# Substitutions in an antibody Fv against a DUF1883 domain protein

The target is a DUF1883 domain-containing protein from Gammaproteobacteria.

Target sequence: MKFTHYDLGILIKNQVVEVSLSGNAANVYLMESRHFQEYKKARKRFGIGGLMMHTPVRLIVPHSGHWLVTLDFGGFIGKVDSNVKVYPANTSIEL

Starting Fv, numbered sequentially along each chain: VH: DVQLQESGPSLVKPSQTLSLTCSVTGDSEDIKVWSWIRKFPGNRLEYMGYVYESGYTYYNPSLKSRISITRDTSKNQYYLDLNSVTTEDTATYYCANIDFDYWGQGTLVTVSA VL: DIVLTQSPATLSVTPGNSVSLSCRASQSVYNQLHWYQQKSHESPRLLIKFASESVSGIPSRFSGSGSGTDFTLSINSVETEDFGMYFCQQLLKLPYTFGGGTKLEIK

Structure prediction before any mutation:
Amino acid sequence: MKFTHYDLGILIKNQVVEVSLSGNAANVYLMESRHFQEYKKARKRFGIGGLMMHTPVRLIVPHSGHWLVTLDFGGFIGKVDSNVKVYPANTSIEL
Amino acid sequence: DVQLQESGPSLVKPSQTLSLTCSVTGDSEDIKVWSWIRKFPGNRLEYMGYVYESGYTYYNPSLKSRISITRDTSKNQYYLDLNSVTTEDTATYYCANIDFDYWGQGTLVTVSA
Amino acid sequence: DIVLTQSPATLSVTPGNSVSLSCRASQSVYNQLHWYQQKSHESPRLLIKFASESVSGIPSRFSGSGSGTDFTLSINSVETEDFGMYFCQQLLKLPYTFGGGTKLEIK
Repeated sequence: MKFTHYDLGILIKNQVVEVSLSGNAANVYLMESRHFQEYKKARKRFGIGGLMMHTPVRLIVPHSGHWLVTLDFGGFIGKVDSNVKVYPANTSIEL
Repeated sequence: DVQLQESGPSLVKPSQTLSLTCSVTGDSEDIKVWSWIRKFPGNRLEYMGYVYESGYTYYNPSLKSRISITRDTSKNQYYLDLNSVTTEDTATYYCANIDFDYWGQGTLVTVSA
Repeated sequence: DIVLTQSPATLSVTPGNSVSLSCRASQSVYNQLHWYQQKSHESPRLLIKFASESVSGIPSRFSGSGSGTDFTLSINSVETEDFGMYFCQQLLKLPYTFGGGTKLEIK
């Protein structure tokens, strides 16, 4: 099963990860790096997210650490253009 | 609660390596990124860098060629090494979490011949 | 690096009066600014996070305001235990940076 990922590096608790999609709906998850290894091996989606039909999606970093965004189609054939933005902690401001 | 305690030598000679340990106790399982900060005489504070539990690091560019931050997660200890010190490295050294709500008590390190 | 300029460098106050401490950033840091108190021979103590958020265990006489480049820490009715150093810190961009501090002393 194909997937796309973004390695966001170290994020701080309460930073906001905004994911924008153009094209098909996708499974979008914000996951810590240790869970990404399980995702690569077994497609275990440990993290915050789900199947996303409307964008942008905003996911809040629950604790400081090394985070990634993953996108996949759950076995469906599809393509999506994606964009990820990271906003400062504890901000409600969206541009 | 989380407690941080810096330890190491209080006197280091110029050109030597300054080595400090941050020991973390208490309920720290959700805290994965640990920082070092120093305070110079005259009250200037400098952020030195951090280490993530995997070993991933950030170093202040002002220190990049001299600094190493490492960890032993089994001991819940985090280490600062600063190479080739001069008297200008005399400071009080602190460890803290990346969110800065937990700080160690600080340890004064004097660099003199 | 983002430079934080604190003023005044020293502030003398009679206990019971109110004071305001200034921190100015060289570029916008949004709300990504913390305030600390540091007394002699102690570690920094977090007073206000993200410009204006209260911290558990900190007396309500401490409050923060501002955003962007101009920030203020206010202390209403200063008490004798409040004397010491006060620092601001920006957390927008690495390396995180601190202001030069304001010394609050008894008049």

All structures and changes in binding described here are computed predictions, not measurements.

## The CDR loops of VH and VL

Round 1 combines VH V33D/Y52F/D99L, one substitution in each heavy-chain CDR. The template, at this point the starting Fv, has no reliably modelled position on the target, so the old residues have no assignable contacts. With these substitutions, predicted binding weakens. The variant's placement is equally uncertain, which leaves the decline unexplained, and the template stays.

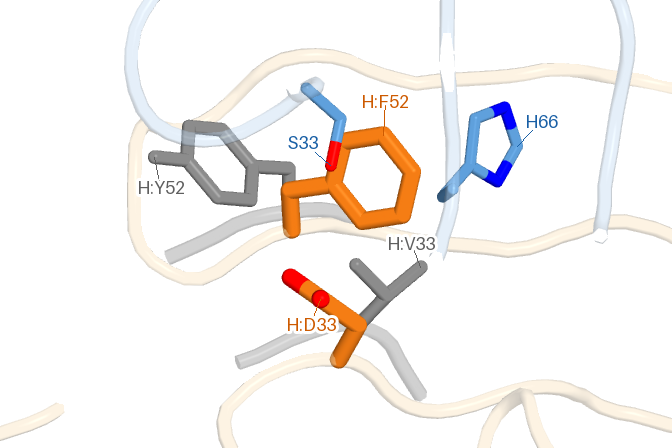
VH Y52F and V33D near target S33 and H66, with the old binder overlaid on the new pose, old side chains in gray, new ones in orange and target residues in blue. Each close-up shows one of several predicted models, with close polar atoms joined by dashes; the description keeps to bonds found in a majority of the models.

Round 2 tests VH D30K/Y52W/Y56F, reversing a charge in CDR-H1 and exchanging two CDR-H2 tyrosines, all without known partners. In this variant, the binder's predicted hold on the target is weaker. No dependable pose emerges to show why, and the substitutions are dropped.

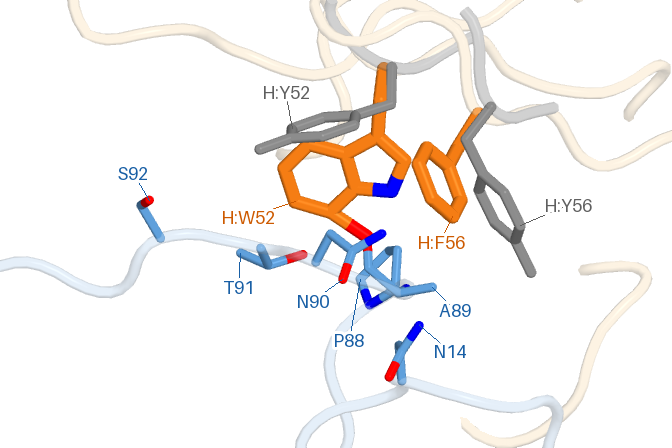
VH Y52W and Y56F with target N14 and P88 through S92, the old binder overlaid on the new pose.

Round 3 introduces VL N31L/F50L, replacing an amide in CDR-L1 and an aromatic ring in CDR-L2, again with no established contacts. The binder with these leucines is a weaker predicted hit than the template. Its position remains unresolved, so no structural reason can be given, and the starting Fv is retained.

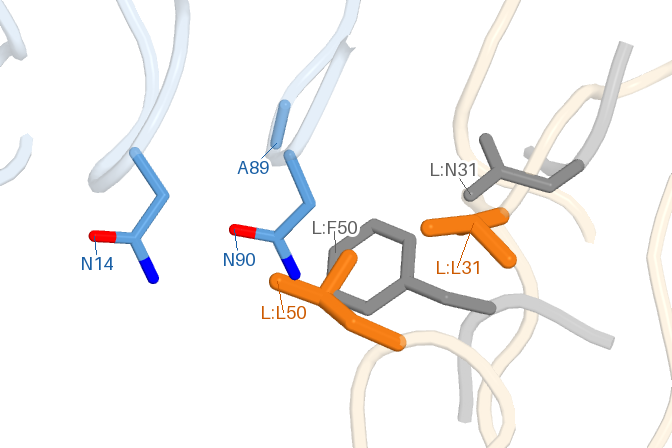
VL F50L and N31L with target N14, A89 and N90.

Round 4 makes the single substitution VH Y56L in CDR-H2, where the tyrosine has no defined partner. Predicted binding by the Y56L variant far surpasses that of the template. The Fv now adopts a well-defined pose, with VH L56 resting against I10 on a target strand. Leucine and isoleucine are both branched and nonpolar, and the likely explanation is that leucine fits this surface better than a longer, rigid phenol. This variant becomes the template.

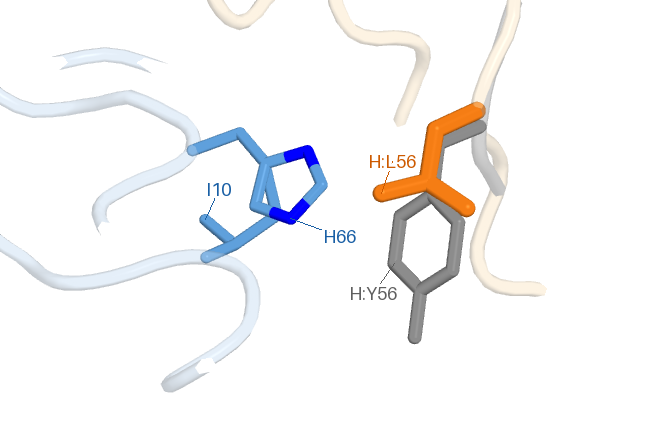
VH Y56L with target I10 and H66.

## The surface around target I10 and the light-chain contacts

Round 5 joins VH D30G/L56Q with VL Q32R. In the template, VH D30 grazes target H63 and VH L56 lies against target I10, while VL Q32 contacts target P88 and hydrogen-bonds to the backbone of A89. With these substitutions, predicted binding weakens sharply, and the model no longer places the Fv reliably. Glutamine may be too polar a partner for I10, and arginine may not reproduce the backbone hydrogen bond, but the effects cannot be separated. The template is unchanged.

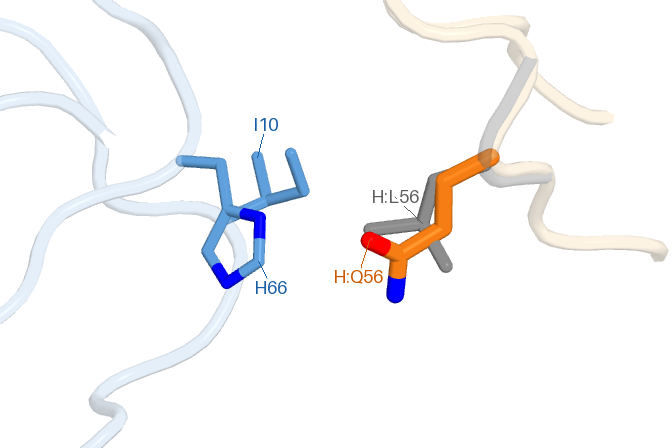
VH L56Q with target I10 and H66, the variant overlaid on the template's pose.

Round 6 tests VH D30S/L56Y, altering the aspartate that brushes target H63 and returning tyrosine to the position beside target I10. In this variant, the modelled hold on the target is much weaker, and the pose becomes uncertain. Since round 4 isolates the advantage of leucine over tyrosine, the reversion is the probable cause, although the serine may contribute. Neither substitution is kept.

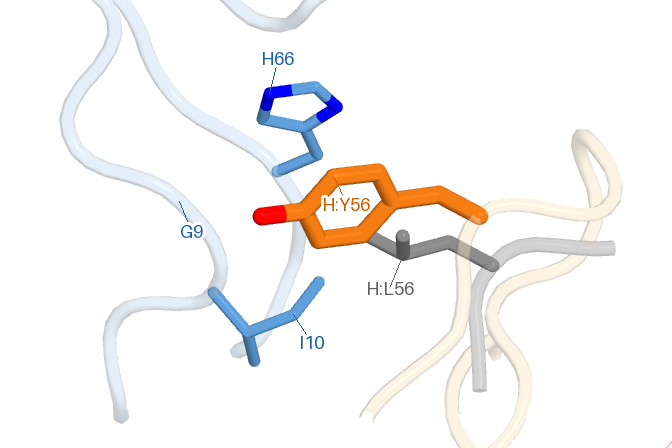
VH L56Y with target G9, I10 and H66.

Round 7 combines VH I98V with VL F50Y/Y96N. VH I98 in CDR-H3 sits against target I12, which VL Y96 in CDR-L3 touches lightly, and VL F50 lies on target A89 and N90. The resulting binder is a far weaker predicted hit than the template and has no dependable pose. Both residues next to I12 become smaller, which plausibly leaves this hydrophobic side chain poorly covered, although no substitution is tested alone. The template stands.

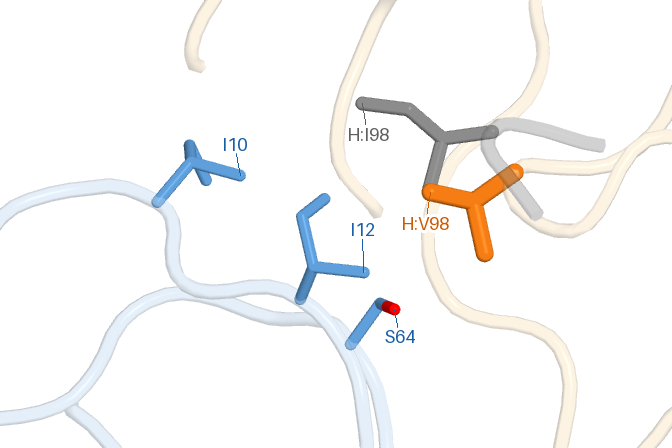
VH I98V with target I10, I12 and S64, the variant overlaid on the template's pose.

## VH positions 32 and 52 and their neighbours

Round 8 introduces VH K32R/S54D with VL F50Y. VH K32 in CDR-H1 contacts target E32 and H63, forming a salt bridge with E32 while lying near the like charge of target R34. VH S54 in CDR-H2 has no persistent partner, and VL F50 rests on target A89 and N90. Predicted binding by this variant surpasses that of the template.

VH R32 keeps the salt bridge and hydrogen-bonds to target H63, although it now lies against the positively charged R34. VH D54 gains hydrogen bonds to target S33 and H66, and VL Y50 retains the phenylalanine's contacts. Nearby, VH D30 settles against target H63 and VH L56 reaches H66, while VH V33 loses touch with S64. The added hydrogen bonds probably account for the gain, though no single substitution can be credited. All three enter the template.

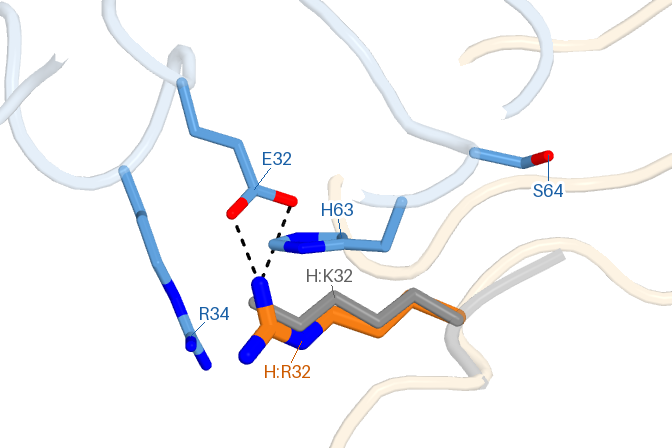
VH K32R with target E32, R34, H63 and S64.

Round 9 tests VH Y52F alone. This CDR-H2 tyrosine lies across target I10, G65 and H66 and hydrogen-bonds to target E32. With Y52F, predicted binding weakens greatly, and the Fv can no longer be placed with confidence. Only the hydroxyl is removed, which suggests that a bulky ring here is poorly accommodated unless it also offers a polar group to the E32 carboxylate. The template keeps its tyrosine.

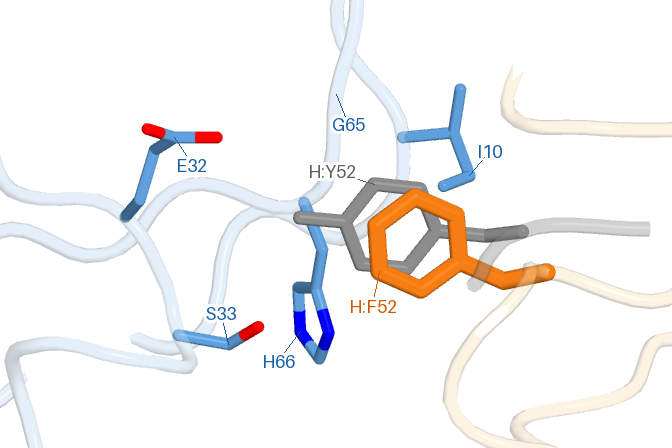
VH Y52F with target I10, E32, S33, G65 and H66.

Round 10 combines VH Y50M/Y52L with VL N31V. VH Y50 contacts target I10, VH Y52 makes the contacts just described, and VL N31 hydrogen-bonds to the backbone of target N90. In this variant, the expected hold on the target is much weaker, with no reliable pose. Leucine again offers nonpolar bulk near target E32, valine has no side-chain hydrogen-bonding group, and methionine replaces a flat ring with a flexible chain. Any of these could be responsible, and none is adopted.

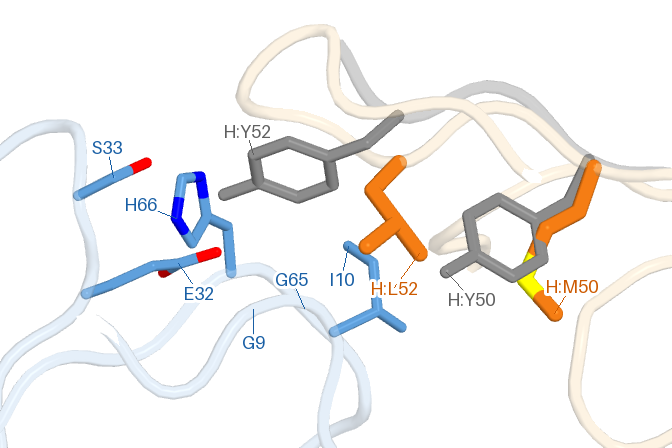
VH Y52L and Y50M with target G9, I10, E32, S33, G65 and H66, the variant overlaid on the template's pose.

Round 11 pairs VH R32H with VL Y50F. The arginine forms the salt bridge to target E32 and the hydrogen bond to H63 beside R34, and the tyrosine lies on target A89 and N90. This binder is a weaker predicted hit than the template. VH H32 only skims target E32, R34, H63 and S64, whereas VL F50 preserves the tyrosine's contacts. The loss therefore probably arises from histidine, which is shorter than arginine and largely uncharged at neutral pH. The template remains as it is.

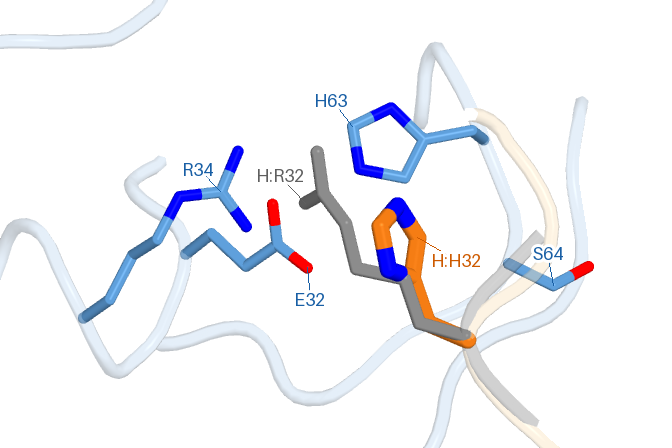
VH R32H with target E32, R34, H63 and S64.

Round 12 tests VH R32W with VL N31Y, replacing the partner of target E32 and H63 and the amide that bonds to the target N90 backbone. Predicted binding by this variant trails that of the template by a wide margin, and its pose is unresolved. Tryptophan cannot form a salt bridge, and both new rings may crowd sites suited to slimmer polar side chains. Their shares of the loss are unknown, and both are discarded.

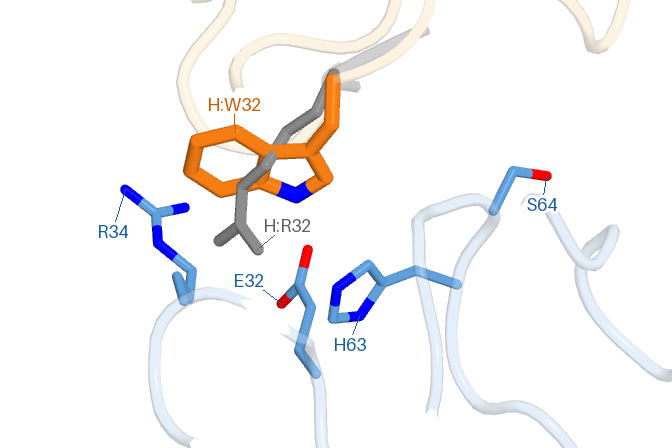
VH R32W with target E32, R34, H63 and S64.

## The charged residues of CDR-H1 and CDR-H2

Round 13 introduces VH Y52A/E53D. VH Y52 covers target I10, G65 and H66 and bonds to E32. Its neighbour VH E53 forms a salt bridge with target R34 but also approaches the like charge of target E32. With Y52A/E53D, predicted binding improves.

VH A52 makes only slight contact with target I10, and VH D53 has no lasting partner. VH R32 now lies against target G65, giving up its packing with R34 and its hydrogen bond to H63, while VH D54 packs against H66. Removing the ring may let these neighbours settle, and shortening the acid may ease repulsion from target E32. The tyrosine's hydrogen bond is thus dispensable in this combination, consistent with the idea that a hydroxyl matters only when a bulky group occupies the site. The pair enters the template, with the credit undivided.

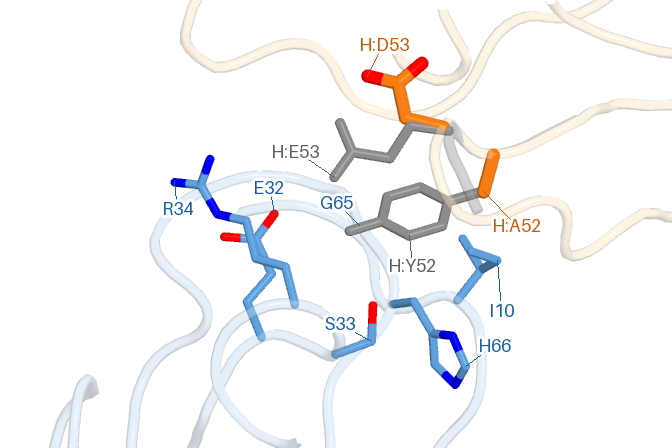
VH Y52A and E53D with target I10, E32, S33, R34, G65 and H66.

Round 14 makes VH R32K alone. The arginine now bridges to target E32 and rests on H63 and G65, still near R34. In the R32K variant, the predicted hold on the target is weaker. Lysine retains the H63 contact and the unfavourable proximity to R34 but loses both the salt bridge and the G65 contact. Lysine does reach E32 in the earlier template, so arginine's longer reach and broad guanidinium group appear to matter in this particular arrangement. Arginine is retained.

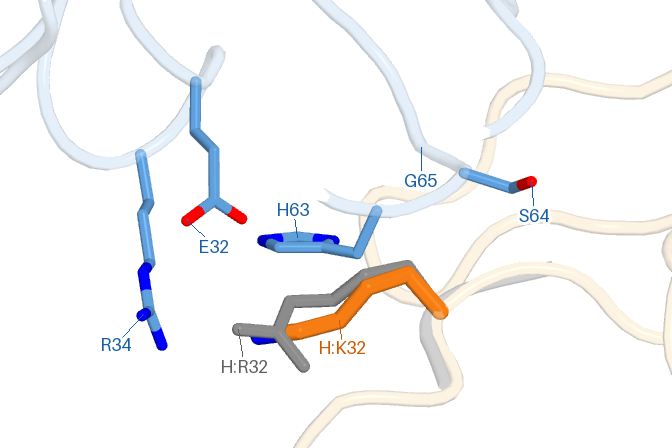
VH R32K with target E32, R34, H63, S64 and G65.

Round 15 tests VH D30G/D54H. VH D30 lies against target H63, and VH D54 packs against target H66 and hydrogen-bonds to both it and S33. This binder is a far weaker predicted hit than the template. VH G30 makes no persistent contact, and VH H54 keeps the interactions with H66 but loses the bond to S33. A carboxylate may span these two partners better than an imidazole, while glycine may also loosen CDR-H1. The causes cannot be separated, and the template is kept.

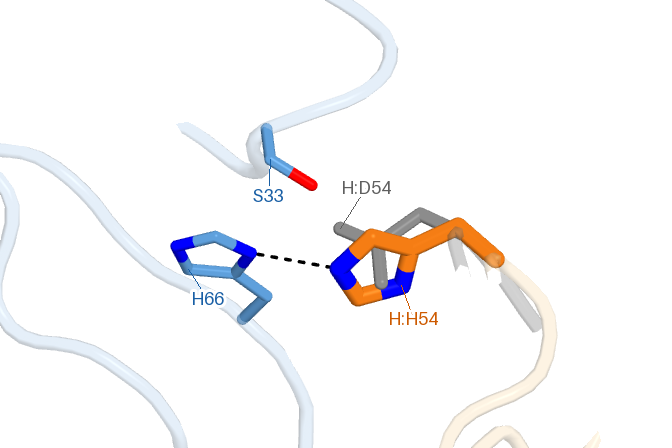
VH D54H with target S33 and H66.

## What the target asks of a binder

The best design is the round 13 variant, carrying VH K32R/Y52A/E53D/S54D/Y56L and VL F50Y. It has a confidently modelled interface and is predicted to bind far better than the starting Fv.

Final sequence: VH: DVQLQESGPSLVKPSQTLSLTCSVTGDSEDIRVWSWIRKFPGNRLEYMGYVADDGLTYYNPSLKSRISITRDTSKNQYYLDLNSVTTEDTATYYCANIDFDYWGQGTLVTVSA VL: DIVLTQSPATLSVTPGNSVSLSCRASQSVYNQLHWYQQKSHESPRLLIKYASESVSGIPSRFSGSGSGTDFTLSINSVETEDFGMYFCQQLLKLPYTFGGGTKLEIK

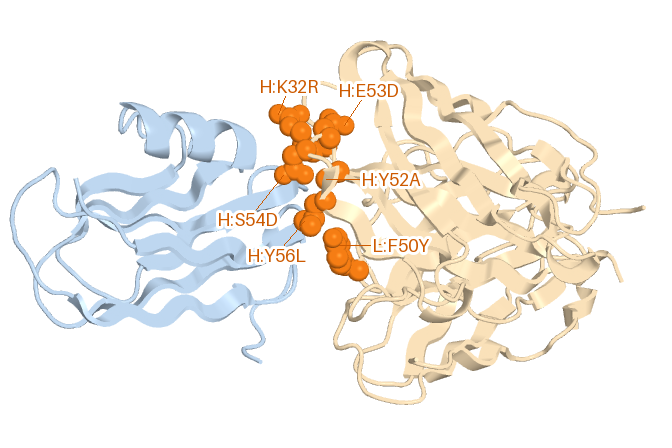
The whole final complex, with the target in pale blue, the binder in pale orange and side chains that differ from the start as orange spheres.

The predictions favor hydrophobic cover for target I10 and I12. The clearest preference is for leucine at VH 56, against target G9, I10 and H66. VH V33 and Y50 also meet I10, and VH I98 meets I12.

On the adjoining polar surface, they favor arginine at VH 32 to pair with target E32 and aspartate at VH 54 to bond with target S33 and H66. Alanine at VH 52 and aspartate at VH 53 are favored as a pair. VH D30 rests on target H63 and VH D99 bonds to target S64, although neither is tested alone.

The light chain holds the target's C-terminal loop. The amides of VL N31 and Q32 bond to the backbone of target N90 and A89, respectively, and VL E53 also bonds to N90. An aromatic ring at VL 50 covers target A89 and N90, with no clear preference between tyrosine and phenylalanine, while VL L92 and Y30 meet target P88 and L95.

Single substitutions argue against tyrosine at VH 56, phenylalanine at VH 52 and lysine at VH 32. On the weaker evidence of combined substitutions, the predictions also discourage a polar residue at VH 56, rings at VH 32, smaller side chains around target I12, and replacement of VH D30, VH D54 or the two CDR-L1 amides.